An antibody Fv against a Bacillaceae thioesterase

Our target was acyl-CoA thioester hydrolase/thioesterase-3 from Bacillaceae. The site spanned strands, loops and part of a helix, with basic side chains lying beside a hydrophobic patch.

The target sequence: MITYTEVEVKEEDIDEVGHVNNSVFVTYLEKGRGHWYREAGLSFADMAEQNLGTVVVRLDISFQKEARLGEQLRIKTKPVKIGRKSFTFEQTIMNEKEEGILEGTVVNVMFDKEARKSTAIAKEIIQCFP

The starting Fv: VH: QVQLVQSGAEVKKPGSSVKVSCKASGGSISNYTVEWVRQAPGQGLEWMGEIDLIRDRIDYNQRFKGRVTITADESTSTAYMELSSLRSEDTAVYYCARHGYTSSPFEIYIWGQGTLVTVSS VL: DIVMTQTPLSLSVTPGQPASISCRSSQSLSLPGANTDLHWYLQKPGQSPQLLIYEASNRASGVPDRFSGSGSGTDFTLKISRVEAEDVGVYYCMQATAYPLTFGQGTKLEIK

This is the structural model for those sequences.
């Protein structure tokens, strides 16, 4: 299951030179994953009710182009690998011209909030991986 | 006390199949993972696959791909492992084991007694 | 596959003396923010394996405190502070971080 998430660059997202801060792009990627989890039927709110969460354990990003105030960005979230306790997305951000802004690989683990340990991947996530 | 009770020893011919059962006596396999591990005579332990009964997930060691089938019947608290196209190299003791991933009082690693499968022509 | 390498493969120990077994993985078993799924098992003569140590350093229920586990990343150690006659058997490390799950070759512990 692939999702596409729309984000508009806001004034609070830019640095003093008028470009989106690199840390803000990471926040956009999280919004993309949040959308993906909702579409899988296990939103962050649903996870919280089950004492579950996700932890990003690896984030590998290539920044390709700047983004500026008012640009419409599209975050693609693609499931690519599922392991025993970890699952991996490829995420890209593109602008309105379909130019690549960012490419990344994001490795996540399922987390049991009560035990404060990694745990087996939720069924809803497993079912949406290839 | 929970025990994993496995089916009895078997003698098989090459090319046949064997199905080993693993019953949780005094307990359940629901909400657990059941592992299958084998041990050839005088050799170490080899993982064959697992079934996670919470998440309905089955994973196999690719070394056995196409020859191993793992199933479970939760109503009888019994897991099964079937190995097809048997070879003499498949002569081993086959173990099941039940475990959870939490640190709760139910985090118990329990092994079955083992099932000797002898493959001879 | 993650290869698990145990050293030594055989160990002969005088009762009351310490013992140490090393286990090395071909890849890191440590994921940031996640448990280390490295476990130790003892197989006593004629018995099924039994869990000794889970998640590198935690003793399983009923395991005496003379057994301890340590390590992270690729290097792990099982220690027995004072070996007793009942400790005889084959010790295995196993990783459950990635599929397939893999065991070390085993370390046979004998009494001198």
């Amino acid at each position: 299951m692939i999702t596409y998430t729309e984000v508009e660059v806001k004034e609070e997202d830019i640095d003093e030179v008028g470009h989106v801060n690199n840390s803000v792009f990471v926040t956009y990627l999280e919004k993309g994953r949040g959308h993906w989890y909702r579409e899988a039927g296990l939103s962050f709110a649903d996870m919280a009710e089950q004492n579950l969460g996700t932890v990003v354990v690896r984030l590998d990003i290539s920044f390709q182009k700047e983004a500026r105030l008012g640009e419409q960005l599209r975050i693609k979230t693609k499931p690519v690998k599922i392991g025993r306790k970890s699952f991996t997305f490829e995420q890209t951000i593109m602008n309105e011209k379909e130019e690549g802004i960012l490419e990344g690989t994001v490795v996540n683990v399922m987390f049991d909030k009560e035990a404060r340990k990694s745990t087996a991947i939720a069924k809803e996530i497993i079912q949406c991986f290839p | 006390q929970v025990q994993l009770v496995q089916s009895g020893a078997e003698v098989k011919k090459p090319g046949s199949s064997v199905k080993v059962s693993c019953k949780a006596s005094g307990g359940s396999i629901s909400n657990y993972t059941v592992e299958w591990v084998r041990q050839a005579p005088g050799q170490g332990l080899e993982w064959m696959g697992e079934i996670d009964l919470i998440r309905d997930r089955i994973d196999y060691n690719q070394r056995f791909k196409g020859r191993v089938t793992i199933t479970a019947d939760e109503s009888t608290s019994t897991a099964y492992m079937e190995l097809s196209s048997l070879r003499s190299e498949d002569t081993a003791v086959y173990y099941c084991a039940r475990h959870g991933y939490t640190s709760s009082p139910f985090e118990i690693y329990i092994w079955g007694q083992g099932t000797l499968v002898t493959v001879s022509s | 596959d993650i290869v698990m390498t145990q050293t030594p493969l055989s160990l002969s120990v005088t009762p009351g003396q310490p013992a140490s077994i090393s286990c090395r993985s071909s890849q890191s078993l440590s994921l940031p923010g996640a448990n280390t799924d490295l476990h130790w098992y003892l197989q006593k003569p004629g018995q099924s394996p039994q869990l000794l140590i889970y998640e590198a350093s935690n003793r399983a229920s009923g395991v005496p405190d003379r057994f301890s586990g340590s390590g992270s990343g690729t290097d792990f150690t099982l220690k027995i502070s004072r070996v007793e006659a009942e400790d005889v058997g084959v010790y295995y490390c196993m990783q459950a971080t990635a599929y397939p799950l893999t065991f070390g070759q085993g370390t046979k512990l004998e009494i001198k």

Every structure and outcome here was computed rather than measured, by predicting each complex and scoring its interface. H: and L: mark the antibody's heavy and light chains, target residues have no prefix, and numbering is sequential along each chain.

At the start, H:E35 and H:E50 formed salt bridges with R84, while L:D37 paired with K85, L:E55 with K117 and H:D56 with K123. Each mutant was made from the best design so far, which we'll call the template, and compared with it.

We began with H:R57Y in CDR-H2, where the arginine hydrogen-bonded to the backbone of G83 and lay against I126. The mutant was inferior by the score and could not be placed reliably on the target. A rigid aromatic ring probably could not reproduce arginine's reach to that backbone.

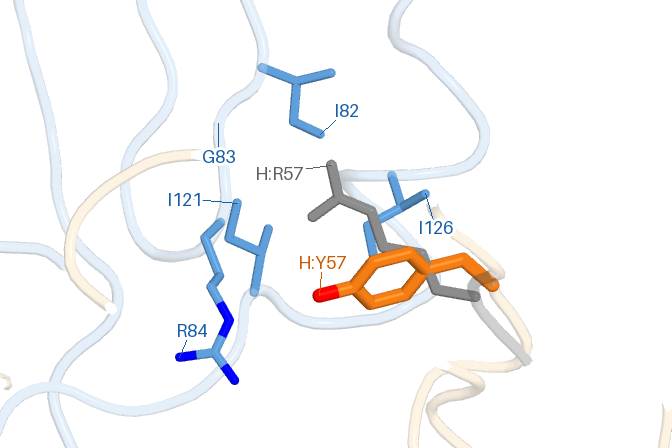
H:R57Y is overlaid on the template's pose near I82, G83, R84, I121 and I126, with the old side chain gray, the new one orange and target residues blue. Here and below, any dashes link polar atoms that lie close in one sampled model; only those that persist from model to model count as bonds in the text.

H:R57K kept a positive charge at that same contact with G83 and I126. The modelled interface deteriorated sharply, and no dependable pose emerged. Charge alone seemed insufficient, perhaps because lysine lacks arginine's flat spread of hydrogen-bond donors.

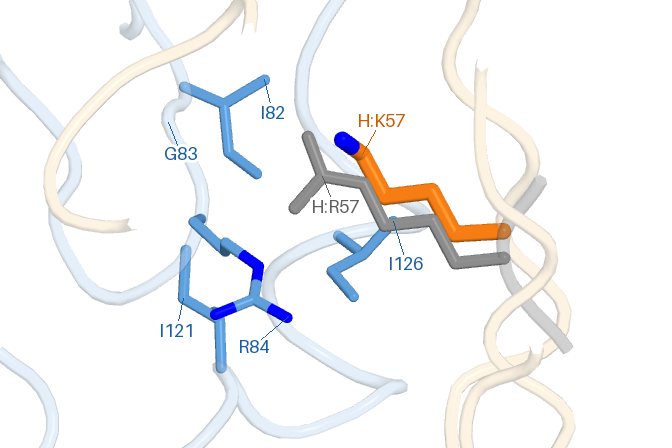
H:R57K is shown with target residues I82, G83, R84, I121 and I126.

With H:R57M, a flexible, nonpolar chain replaced the arginine beside G83 and I126. This was predicted to destabilize the complex greatly, and the binding geometry was uncertain. Methionine might suit I126, but its side chain cannot donate a hydrogen bond to G83.

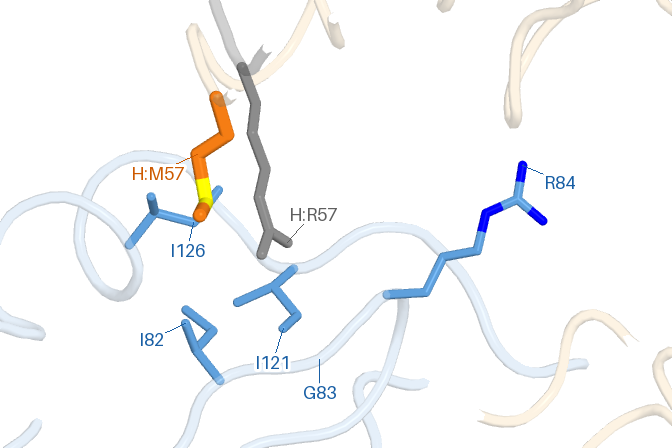
H:R57M appears among target residues I82, G83, R84, I121 and I126.

On the light chain, L:N35V in CDR-L1 came with L:Y99F in CDR-L3. The asparagine had touched K117 and hydrogen-bonded to the side chain and backbone of S118, while the tyrosine rested on G83 and R84. The pair was far inferior by the score, with no trustworthy placement. Valine's lack of a polar group was a plausible cause, though the substitutions could not be judged separately.

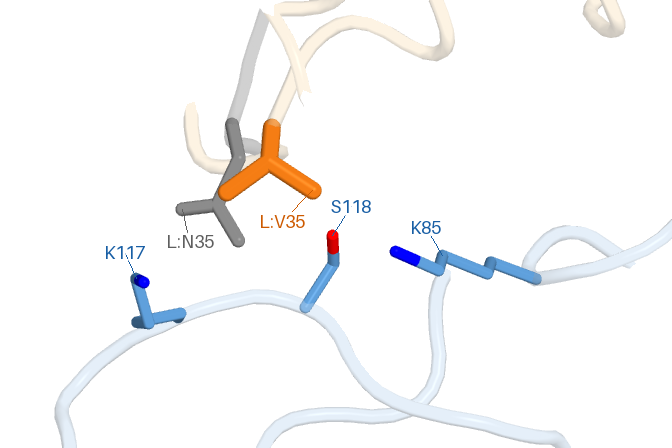
L:N35V is shown beside target residues K85, K117 and S118.

L:Y99L exchanged the ring lying over G83 and R84 for a branched aliphatic group. A large deterioration of the modelled interface followed. The new contacts could not be read with confidence, but leucine may have covered this loop less well than a broad ring.

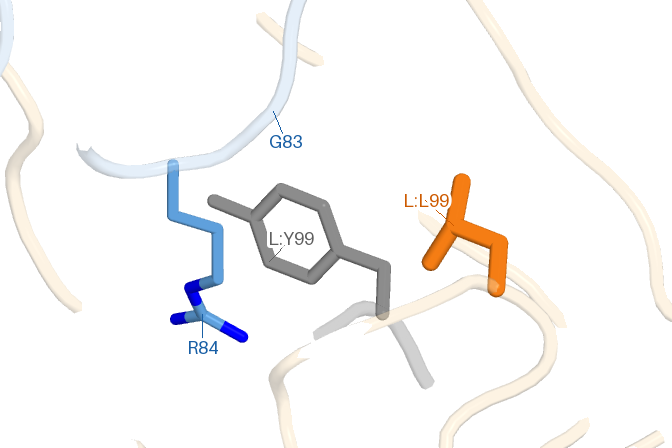
L:Y99L is drawn with target residues G83 and R84.

Next, L:E55D shortened the CDR-L2 acid paired with K117, and L:L101Y enlarged a CDR-L3 residue that touched R84. Together they were predicted to destabilize the complex severely, leaving the pose unresolved. The aspartate may have fallen short, the tyrosine may have crowded R84, or both.

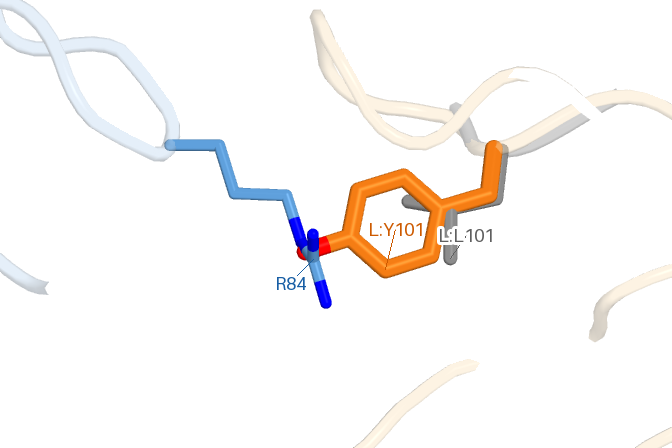
L:L101Y is overlaid on the template's pose beside target residue R84.

Back on the heavy chain, H:R55D was combined with H:H99F. The CDR-H2 arginine had contacted A120 and I126 and hydrogen-bonded to the backbone of I121, whereas the CDR-H3 histidine only grazed R84. By the score, this mutant was far inferior, and it found no convincing orientation. Losing arginine's length and donors could explain that, although the phenylalanine may have contributed.

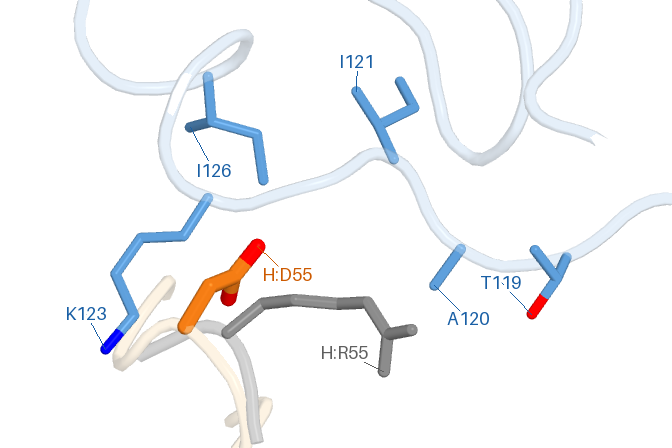
H:R55D is overlaid on the template's pose with target residues T119, A120, I121, K123 and I126.

H:R55N with H:R57A replaced both arginines that touched I126 and bonded to the backbone at I121 and G83. The modelled interface deteriorated badly, and the Fv's position became doubtful. Presumably the shorter side chains could not span those gaps, but we could not divide the effect between them.

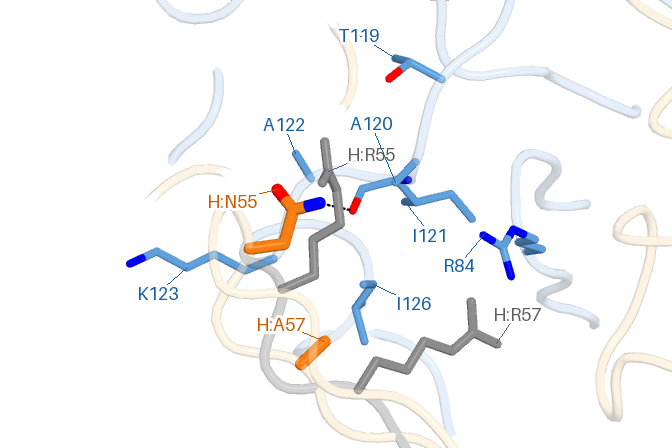
H:R55N and H:R57A are shown with target residues R84, T119, A120, I121, A122, K123 and I126.

L:A96T added a hydroxyl and a methyl group to a CDR-L3 residue whose backbone hydrogen-bonded to R84. It was predicted to stabilize the complex and became the template. Threonine made the same backbone bond, so the contacts did not explain the gain.

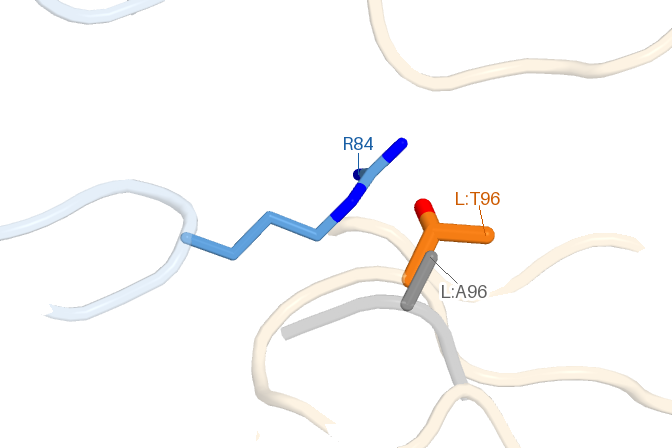
L:A96T appears next to target residue R84.

In CDR-H3, H:P105W was paired with H:F106D. The proline had no consistent target contact, and the phenylalanine leaned on T119. The mutant was superior by the score, and both substitutions were carried forward. Neither new residue touched the target steadily in this model, but packing appeared between H:D56 and K123, L:L31 and V109, and L:A34 and K117. The altered loop may have let the Fv settle differently.

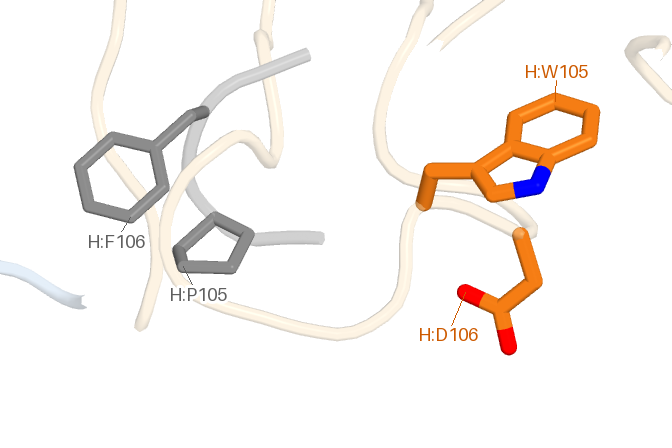
H:P105W and H:F106D are shown with the earlier binder laid onto the new pose and no target residue near enough to draw.

Then H:D56N neutralized the acid paired with K123, while H:R57K replaced the arginine at G83 and I126. The prediction was a strong destabilization of the complex, without a reliable pose. Lysine alone had done similar harm to the earlier template, so the cost of losing the salt bridge remained unclear.

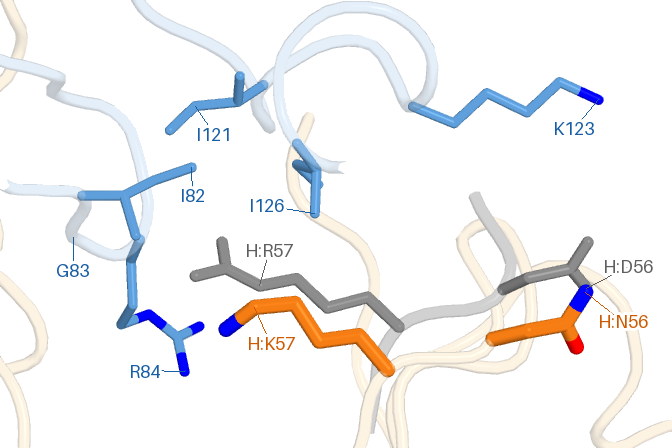
H:D56N and H:R57K are drawn with target residues I82, G83, R84, I121, K123 and I126.

H:R57Q offered a neutral hydrogen-bond donor where arginine met G83 and I126. It proved far inferior by the score, and its contacts could not be assigned. Taken with tyrosine, lysine and methionine, this suggested that the position needed arginine's length and guanidinium group together.

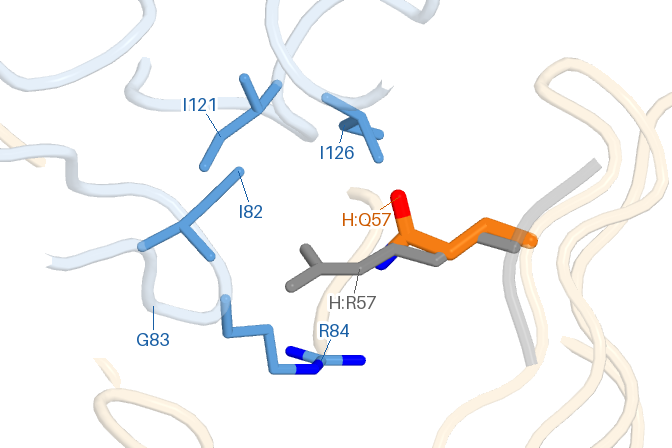
H:R57Q is overlaid on the template's pose near target residues I82, G83, R84, I121 and I126.

In CDR-L1, L:D37I put a hydrophobic residue in place of the acid that formed a salt bridge with K85. The modelled interface deteriorated. Isoleucine still lay against K85, and L:A34 traded its contact with K117 for one with F111. Nonpolar packing apparently did not make up for the lost charge pair.

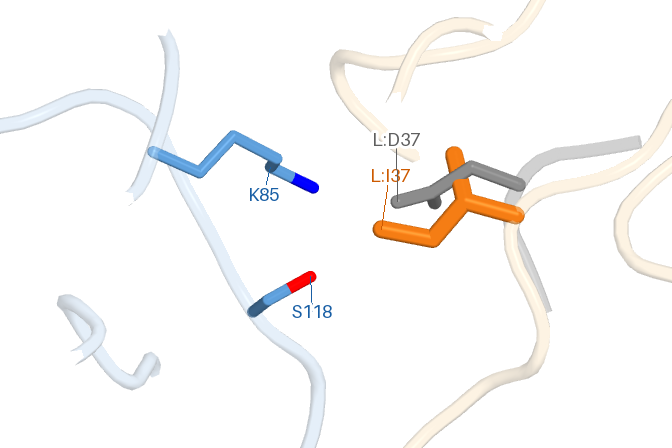
L:D37I is shown with target residues K85 and S118.

L:P32G removed a CDR-L1 proline resting on V57, and L:T97L changed a CDR-L3 threonine that only brushed R84 and K85. The modelled interface improved greatly, and both substitutions were kept. Glycine merely skimmed V55, V57 and F111, and leucine stayed as peripheral as threonine had been. However, L:L31 now reached V57, and L:A34 exchanged its K117 contact for a backbone-to-backbone hydrogen bond with R116. A more flexible CDR-L1 may have fitted the strands better, though neither substitution was tested alone.

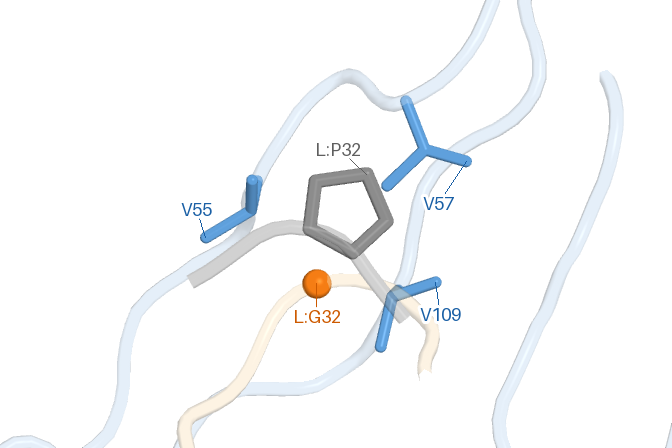
L:P32G appears with target residues V55, V57 and V109.

That mutant was the best overall, far superior to the start by the score. It carried H:P105W, H:F106D, L:P32G, L:A96T and L:T97L.

Its sequence: VH: QVQLVQSGAEVKKPGSSVKVSCKASGGSISNYTVEWVRQAPGQGLEWMGEIDLIRDRIDYNQRFKGRVTITADESTSTAYMELSSLRSEDTAVYYCARHGYTSSWDEIYIWGQGTLVTVSS VL: DIVMTQTPLSLSVTPGQPASISCRSSQSLSLGGANTDLHWYLQKPGQSPQLLIYEASNRASGVPDRFSGSGSGTDFTLKISRVEAEDVGVYYCMQTLAYPLTFGQGTKLEIK

Its interface was predicted with confidence. In this model, H:W105 lay against R84, K85, T119 and A120, and H:D106 formed salt bridges with R84 and K85, contacts that had not been steady when those residues were introduced. H:R55 retained only its packing against A120, and the pairing of H:D56 with K123 was no longer evident.

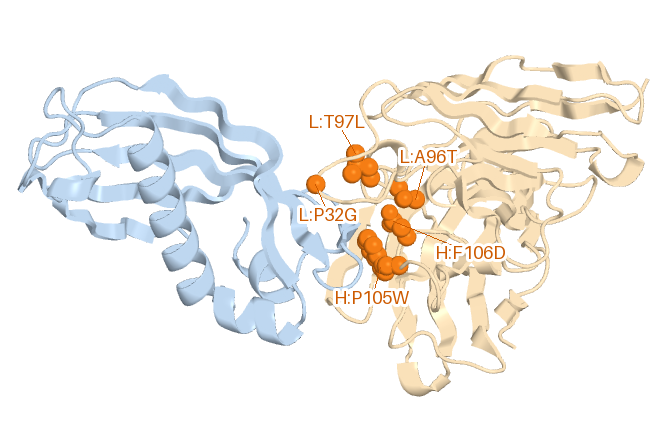
The whole final complex is shown with the target pale blue, the binder pale orange and side chains that differ from the start as orange spheres.

So what did this target want from a binder? The predictions favored acids facing its basic residues: H:E35, H:E50 and H:D106 around R84, L:D37 and H:D106 at K85, and L:E55 at K117. The clearest preference was for H:R57, an arginine reaching the G83 backbone and I126, and the aromatic L:Y99 was preferred to leucine over G83 and R84. The best model also used the amide of L:N35 at S118, the leucine L:L31 on V57 and V109, and the broad ring of H:W105, along with threonine at L:96 and the combination of glycine at L:32 and leucine at L:97.

The predictions argued against replacing H:R57, even with lysine, removing the ring at L:99, or making L:37 hydrophobic. More tentatively, because these changes came only in pairs, they disfavored shortening H:R55 or L:E55, removing the amide at L:35, and enlarging L:L101 beside R84.